# Designing a minibinder against a Streptomyces endonuclease VII domain

A surface that mixes greasy side chains with acids and exposed backbone poses a double problem. A binder has to cover the nonpolar parts closely, yet every polar group it buries gives up water and needs a new partner. The site studied here, a helical stretch and adjoining loop of an endonuclease VII domain-containing protein from Streptomyces sp. NBC_01590, was such a surface.

Target sequence: MVHKYGIGWERRMEIAQEQGDVCPVCGAPDDIATGEGLHVDHCHDSGAVRGLLCGACNRAIGLMRDNIDVLRAAISYLERQGAKAPSLH

Starting 92-residue minibinder: GRYRERFRVEGRDELFRVLRESLREARELRERVREVDPRSYARLERAEAQVERVIREIERGEPPEGIRDPMVLYFLLMTLDNVEERLAARAQ

Predicted complex (target, then binder):
């Protein structure tokens, strides 16, 4: 018997277990029962699954166009601003 | 491991029975690891909470929601296998 949902979701569950059932970026737990489970993340170039991310981290990386240089620039920006504004009030 | 073999469930009545059986076993295993493996304790607690939600919905007569109920069962079964393996490794 062919289970079109079973093949895809069984591998998804294996990946979740390998990640400790959390988003590897922010630590958000995998919550399948409420529909707020981790999302499958794919490499745009290869189509390969990279891992599972919470919706927020998945969207954030996508808004940064999956671009490591942009993400690194965002990190650098935050680090510079944290060093410059420790006591505005 | 041995828990994932239970995933040969056919039909809603069998799914409900296996959910309840596996939940009882998960609660027992969680108590066994409480003091020695806090990470496994937390993982079981989260998996149990999801199963408990599904069980409550079935008990209220709510219709199945796609493949979610089987996914939640499989999640618990995989967690049980992982925790049992970790516990066995600690006894060595």
């Amino acid at each position: 018997m062919v289970h079109k949902y079973g093949i895809g979701w069984e591998r998804r569950m294996e990946i979740a277990q390998e990640q400790g059932d959390v988003c590897p970026v922010c630590g958000a737990p995998d919550d399948i029962a409420t529909g707020e489970g981790l999302h499958v993340d794919h490499c745009h170039d290869s189509g390969a699954v990279r891992g599972l991310l919470c919706g927020a981290c998945n969207r954030a990386i996508g808004l940064m166009r999956d671009n490591i240089d942009v993400l690194r620039a965002a990190i650098s920006y935050l680090e510079r601003q944290g060093a410059k504004a420790p006591s505005l009030h | 491991g041995r828990y994932r073999e239970r995933f040969r469930v056919e039909g809603r009545d069998e799914l409900f029975r296996v959910l309840r059986e596996s939940l009882r076993e998960a609660r027992e295993l969680r108590e066994r690891v409480r003091e020695v493996d806090p990470r496994s304790y937390a993982r079981l607690e989260r998996a149990e909470a999801q199963v408990e939600r599904v069980i409550r919905e079935i008990e209220r007569g709510e219709p199945p929601e796609g493949i979610r109920d089987p996914m939640v069962l499989y999640f618990l079964l995989m967690t049980l296998d992982n925790v049992e393996e970790r516990l066995a490794a600690r006894a060595q």

All structures and effects described here were predicted, and none rests on measured binding.

The binder approached mainly with helices 3 and 4. Helix 4 lay across the target's Trp9, Met13 and Ile32, while helix 3 reached the target's Gln17, Gly20 and Asp21 and its segment from Asp30 to Thr34. A script chose the swaps, building each mutant on the best design so far.

## Helix 3 and the target's backbone

For Q50R, predicted binding to the target was much lower. The binder's Gln50 had hydrogen-bonded to the backbone of the target's Asp30, Ile32 and Ala33 and rested against Asp31 and Ala33. With arginine, no reliable complex emerged. A positive charge might seem attractive beside aspartates, but arginine is longer and can only donate hydrogen bonds, whereas an amide also accepts them. Gln50 was kept.

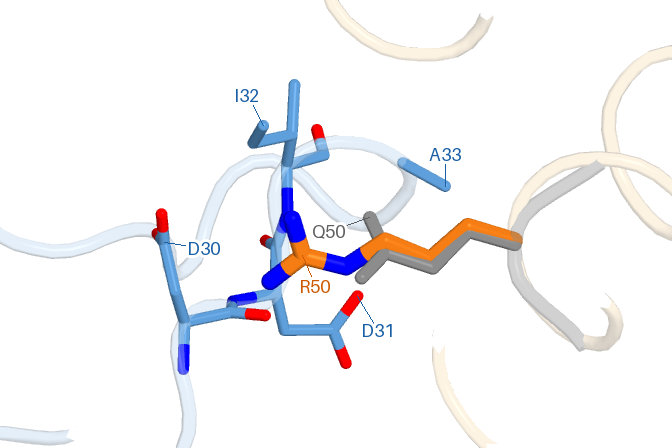
Q50R, overlaid on the earlier design's pose beside the target's Asp30 to Ala33, with the old side chain gray, the new one orange and target residues blue. Only one of the repeated predictions is pictured each time, with dashes for its possible hydrogen bonds; the description keeps to bonds found in a majority of the models.

Next to the best design so far, the Q50K/M71F mutant was predicted to bind far worse. Lysine removed the same amide, and on helix 4 a rigid ring replaced the flexible methionine that had touched the target's Trp9 and Ile32. The binder could not be placed with confidence. The loss of glutamine was a plausible cause, though Phe71 may have contributed, and both swaps were dropped.

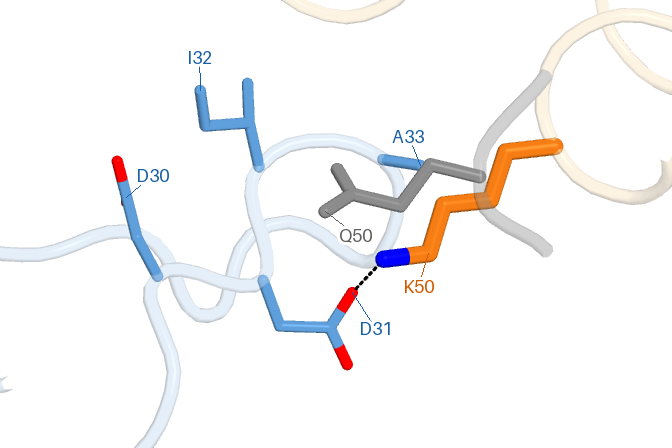
Q50K beside the target's Asp30, Asp31, Ile32 and Ala33.

## Helix 4 over Met13 and Ile32 of the target

Computed binding after F75M improved. The binder's Phe75 had contacted the target's Met13, Asp21 and Ile32; methionine retained Met13 and Ile32 and no longer touched the aspartate. A slender, flexible chain probably fitted the nonpolar pair without crowding a carboxylate that prefers polar company. Met75 was carried forward.

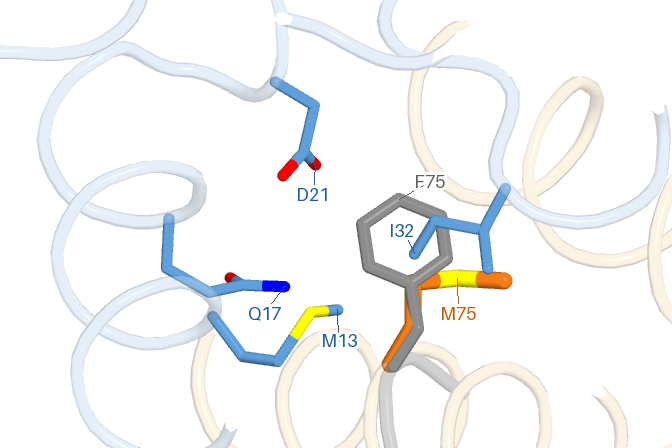
F75M among the target's Met13, Gln17, Asp21 and Ile32.

For M71Y/V72F, modelled binding was far lower. The binder's Met71 had lain against the target's Trp9 and Ile32, and its Val72 against Ile32 and Ala33. Adjacent aromatic rings added considerable bulk where the chains already met, which may explain why no trustworthy pose was found. The pair was discarded.

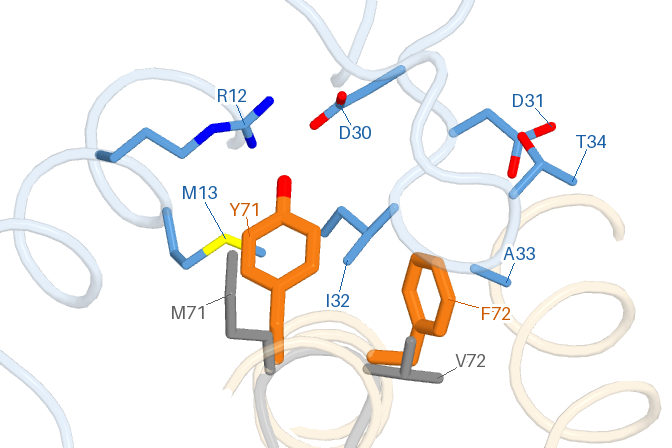
M71Y/V72F, overlaid on the earlier pose near the target's Arg12, Met13 and Asp30 to Thr34.

Compared with the best design so far, R68L/M75I was expected to bind much worse. The binder's Arg68 had done double duty, lying along the target's Ile32 and Ala33 and hydrogen-bonding to the Ala33 backbone. Leucine cannot make that side-chain bond, and isoleucine at 75 put a branch close to the helix where methionine had extended toward the target's Met13 and Ile32. Either change could have caused the uncertain docking that followed, and neither was retained.

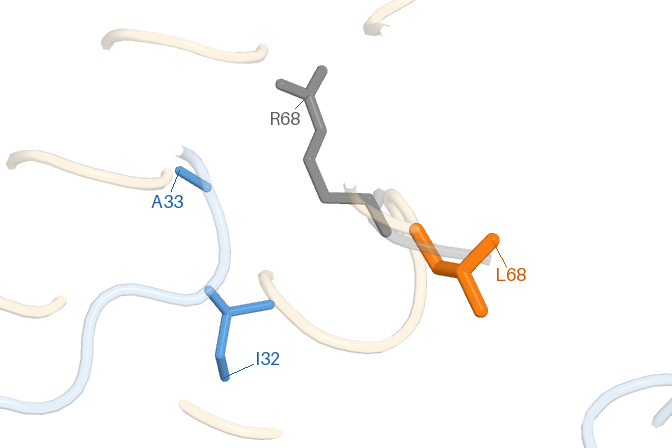
R68L, overlaid on the earlier pose beside the target's Ile32 and Ala33.

## Around the target's Trp9 and Gln17

Predicted binding after R43E/Y74G deteriorated sharply. The binder's Arg43, on helix 3, had formed a salt bridge with the target's Asp21, hydrogen-bonded to both the side chain and backbone of Gln17, and touched Gly20. Glutamate put like charges together. Meanwhile glycine, a poor helix former, removed the ring that had covered the target's Trp9, Glu10 and Met13. No dependable complex remained to separate these effects, and the mutant was set aside.

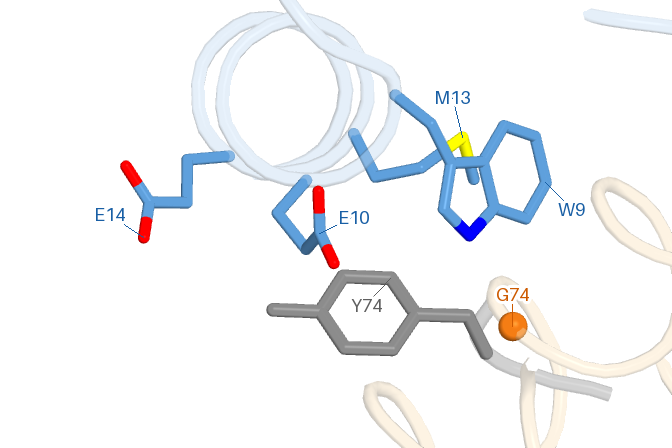
Y74G opposite the target's Trp9, Glu10, Met13 and Glu14.

For P70E, computed binding was higher. The binder's Pro70 had only grazed the target's Trp9, and glutamate made no persistent contact, while the binder's Met75 lost its contact with the target's Ile32. The contacts therefore did not explain the gain. Replacing proline restores a backbone NH and may have adjusted helix 4, but that was conjecture. Glu70 joined the design.

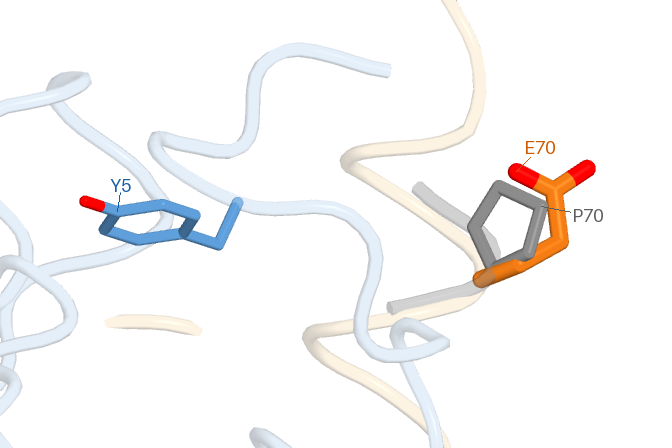
P70E with the target's Tyr5.

Next to the best design so far, the I67E mutant was predicted to bind about equally well. Glutamate touched the target's Met1 and Trp9, just as isoleucine had. Its methylene groups could presumably supply that contact while the charge stayed in water, so hydrophobic contact did not demand a wholly hydrophobic residue here. With no clear advantage, the design kept Ile67.

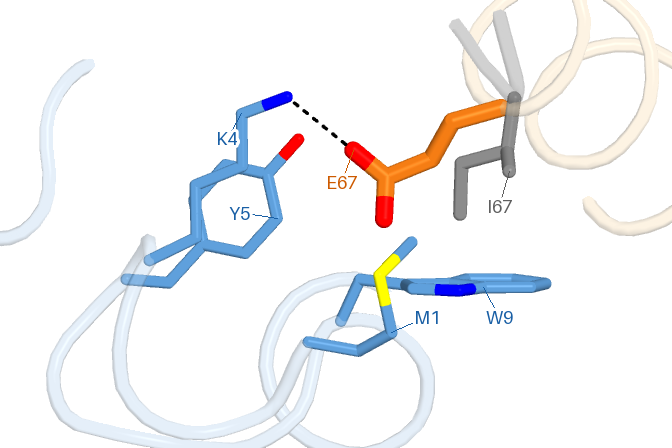
I67E near the target's Met1, Lys4, Tyr5 and Trp9.

Modelled binding after Y74M/T79L remained comparable. Methionine at 74 still met the target's Trp9 but missed Met13, which tyrosine had reached. Leucine at 79 gave up threonine's hydrogen bond to the target's Gln17 and merely brushed Gln17 and Asp21. The binder's Arg46 and Gln50 also lost bonds to the backbone of the target's Gly20 and Asp30, respectively, while its Met75 regained Ile32. That packing may have offset the losses; in any case, neither Tyr74 nor Thr79 appeared indispensable. Both stayed, since the mutant offered no gain.

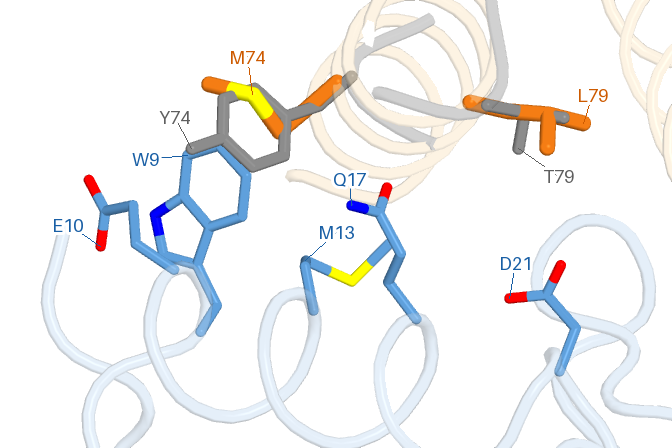
Y74M/T79L facing the target's Trp9, Glu10, Met13, Gln17 and Asp21.

## Across the site, from Ala33 to Asp21 of the target

For V72W, predicted binding was much lower. The binder's small Val72 had sat against the target's Ile32 and Ala33, and tryptophan left no convincing bound arrangement. Because this swap came alone, it showed that a large ring at 72 was enough to upset the model, most likely for lack of room. Valine remained.

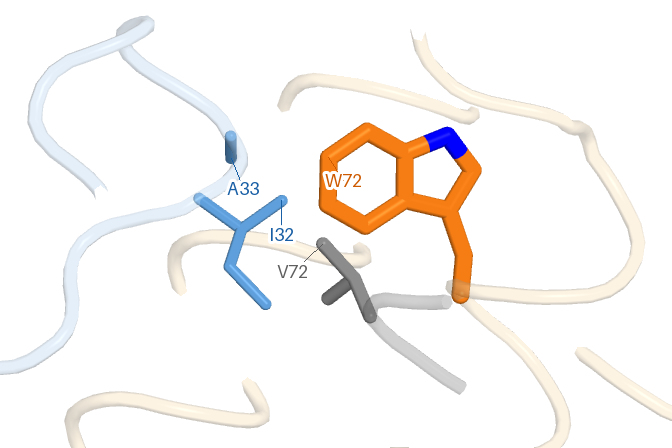
V72W against the target's Ile32 and Ala33.

Against the best design so far, R43T/M78E was computed to bind far worse. Threonine was uncharged and too short to reproduce the links from the binder's Arg43 to the target's Gln17 and Asp21. At 78, methionine had lain across the target's Met13, Glu14 and Gln17, so glutamate brought one acid close to another. Both changes looked unfavorable, the pose became unreliable, and neither was adopted.

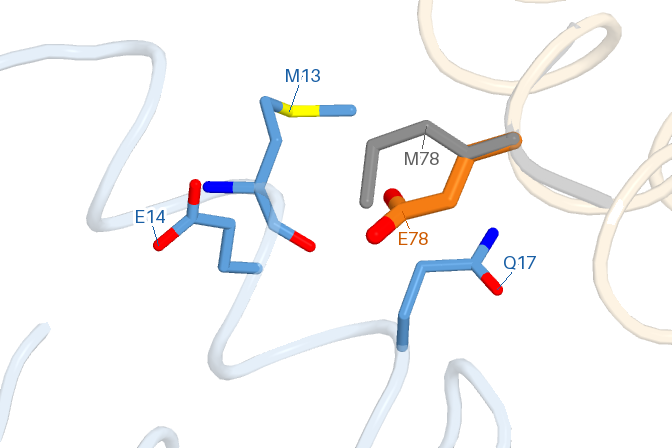
M78E, overlaid on the earlier pose beside the target's Met13, Glu14 and Gln17.

Predicted binding after R43Y/T79A deteriorated. Tyrosine at 43 touched and hydrogen-bonded to the target's Asp21, but lacked arginine's salt bridge and its contacts with Gln17 and Gly20. Alanine at 79 lost the bond to the target's Gln17, and the binder's Arg46 let go of the target's Gly20 backbone. Since Thr79 had been replaced earlier without a net penalty, Arg43 seemed the likelier loss, although the pairing left this unproven. Both original residues were kept.

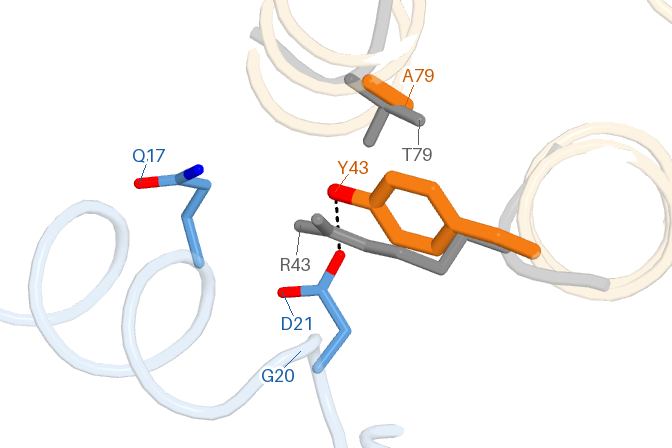
R43Y/T79A near the target's Gln17, Gly20 and Asp21.

For M71W/V72Y, expected binding was far lower. The binder's Met71 by then contacted the target's Trp9, Met13 and Ile32, with Val72 alongside on Ile32 and Ala33. The new rings gave no credible docking, and the mutant was rejected. Every aromatic tried at 72 had accompanied a large predicted drop, consistent with crowding. Aromatics at 71 had always come with another suspect swap, so their own cost remained unknown.

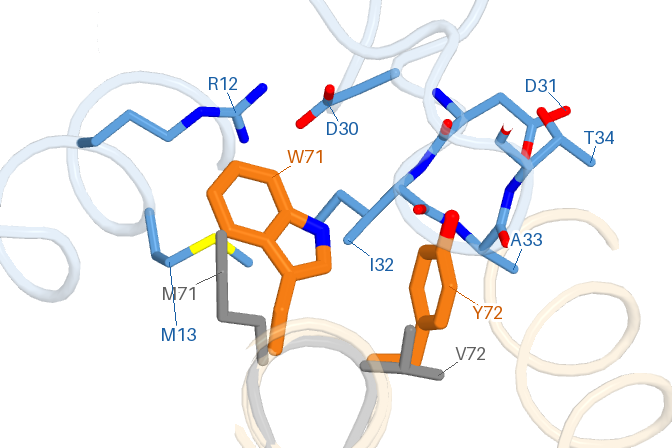
M71W/V72Y, overlaid on the earlier pose near the target's Arg12, Met13 and Asp30 to Thr34.

## The target's helical face and Thr34

Next to the best design so far, the V54I/M78L mutant was predicted to bind better. On helix 3, valine had scarcely reached the target's Ala33, and isoleucine had no steady contact. Leucine at 78 preserved methionine's contacts with the target's Met13, Glu14 and Gln17 and added a hydrogen bond from its own backbone to Gln17. Nearby, the binder's Met71 gained the target's Tyr5, Met75 regained Ile32, and Tyr74 formed a hydrogen bond to the target's Glu14. Helix 4 seemed to have seated more closely, though neither swap could be credited alone. Both were carried forward.

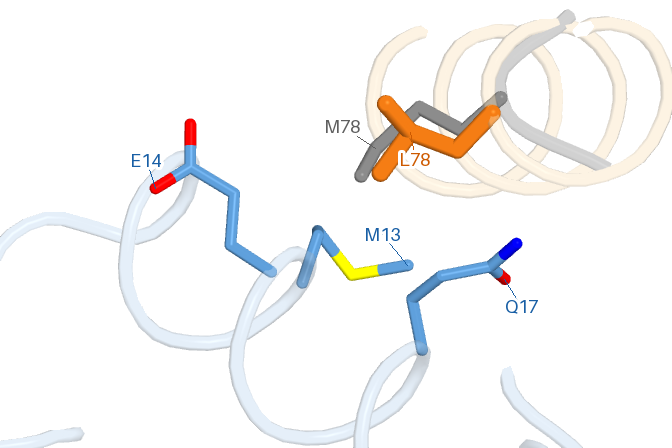
M78L against the target's Met13, Glu14 and Gln17.

Computed binding after F7H/R53Y improved. On helix 1, histidine met the target's Trp9 as phenylalanine had; on helix 3, tyrosine met the target's Ala33 and Thr34 as arginine had. The unchanged partners left the gain unexplained, although a flat ring may cover those small residues with less loss of freedom than a long arginine. The pair entered the design together.

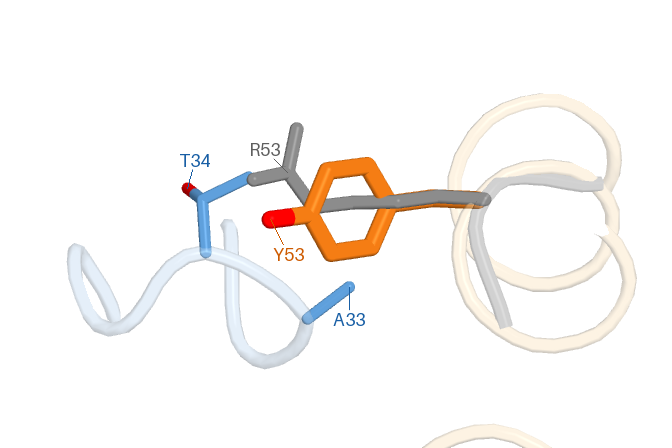
R53Y beside the target's Ala33 and Thr34.

For M75V, predicted binding was much lower. The binder's Met75 had reached the target's Met13, Asp30 and Ile32. Valine lost them all and only skimmed Asp21, while the binder's Met71 lost contact with the target's Arg12. Reach appeared to matter here: phenylalanine had spanned the gap and methionine had served better, whereas short, branched valine probably left a void. The earlier isoleucine mutant fitted this reading without proving it. Met75 stayed.

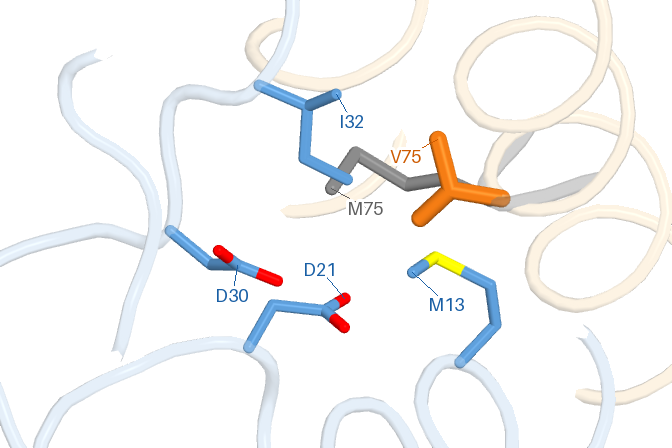
M75V among the target's Met13, Asp21, Asp30 and Ile32.

Compared with the best design so far, Y53F/L78F was modelled to bind worse. Phenylalanine at 53 retained tyrosine's contacts with the target's Ala33 and Thr34. At 78, the ring touched only the target's Gln17, losing Met13 and Glu14. The binder's His7 also parted from the target's Trp9, Tyr74 from its Glu10, and Arg43 from its Gln17 backbone. These losses suggested that Phe78 disturbed the fit, though a role for the missing hydroxyl at 53 could not be excluded. Neither swap was kept.

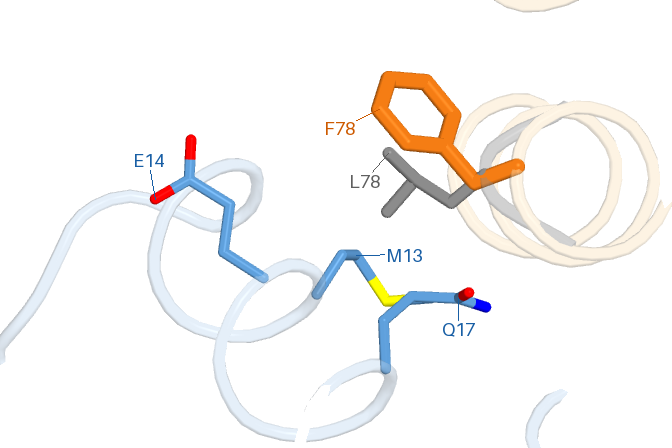
L78F beside the target's Met13, Glu14 and Gln17.

## What the site asked of a binder

The best design overall carried F7H/R53Y/V54I/P70E/F75M/M78L and was predicted to bind far better than the starting one, with a confidently modelled interface. In that model the binder's Ile54 touched the target's Ala33, its Glu70 touched the target's Trp9, and its Arg4 formed a salt bridge with the target's Glu14.

Final sequence: GRYRERHRVEGRDELFRVLRESLREARELRERVREVDPRSYARLERAEAQVEYIIREIERGEPPEGIRDEMVLYMLLLTLDNVEERLAARAQ

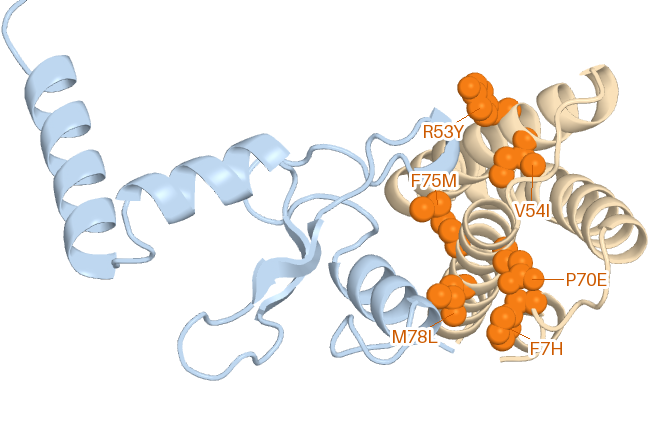
The whole final complex, with the target pale blue, the binder pale orange and side chains that differ from the start as orange spheres.

The predictions favored a nonpolar, nonaromatic center on the binder's helix 4: long, flexible methionine at 75 for the target's Met13 and Ile32, small valine at 72 against its Ile32 and Ala33, and, on evidence from paired swaps, methionine at 71 and leucine at 78. Around that center they favored precise polar partners, with Gln50 and probably Arg68 reading the target's backbone around Ala33, and probably Arg43 joining its Gln17 and Asp21. Glu70 helped for unclear reasons, and His7, Tyr53 and Ile54 were supported only in pairs. Binder positions 67, 74 and 79 tolerated some substitutions.

The predictions argued most directly against a bulky ring at 72, a short branched residue at 75 and a long cation at 50. Less certainly, they discouraged replacing Arg43, putting an acid or a ring at 78, and stripping position 74 to glycine.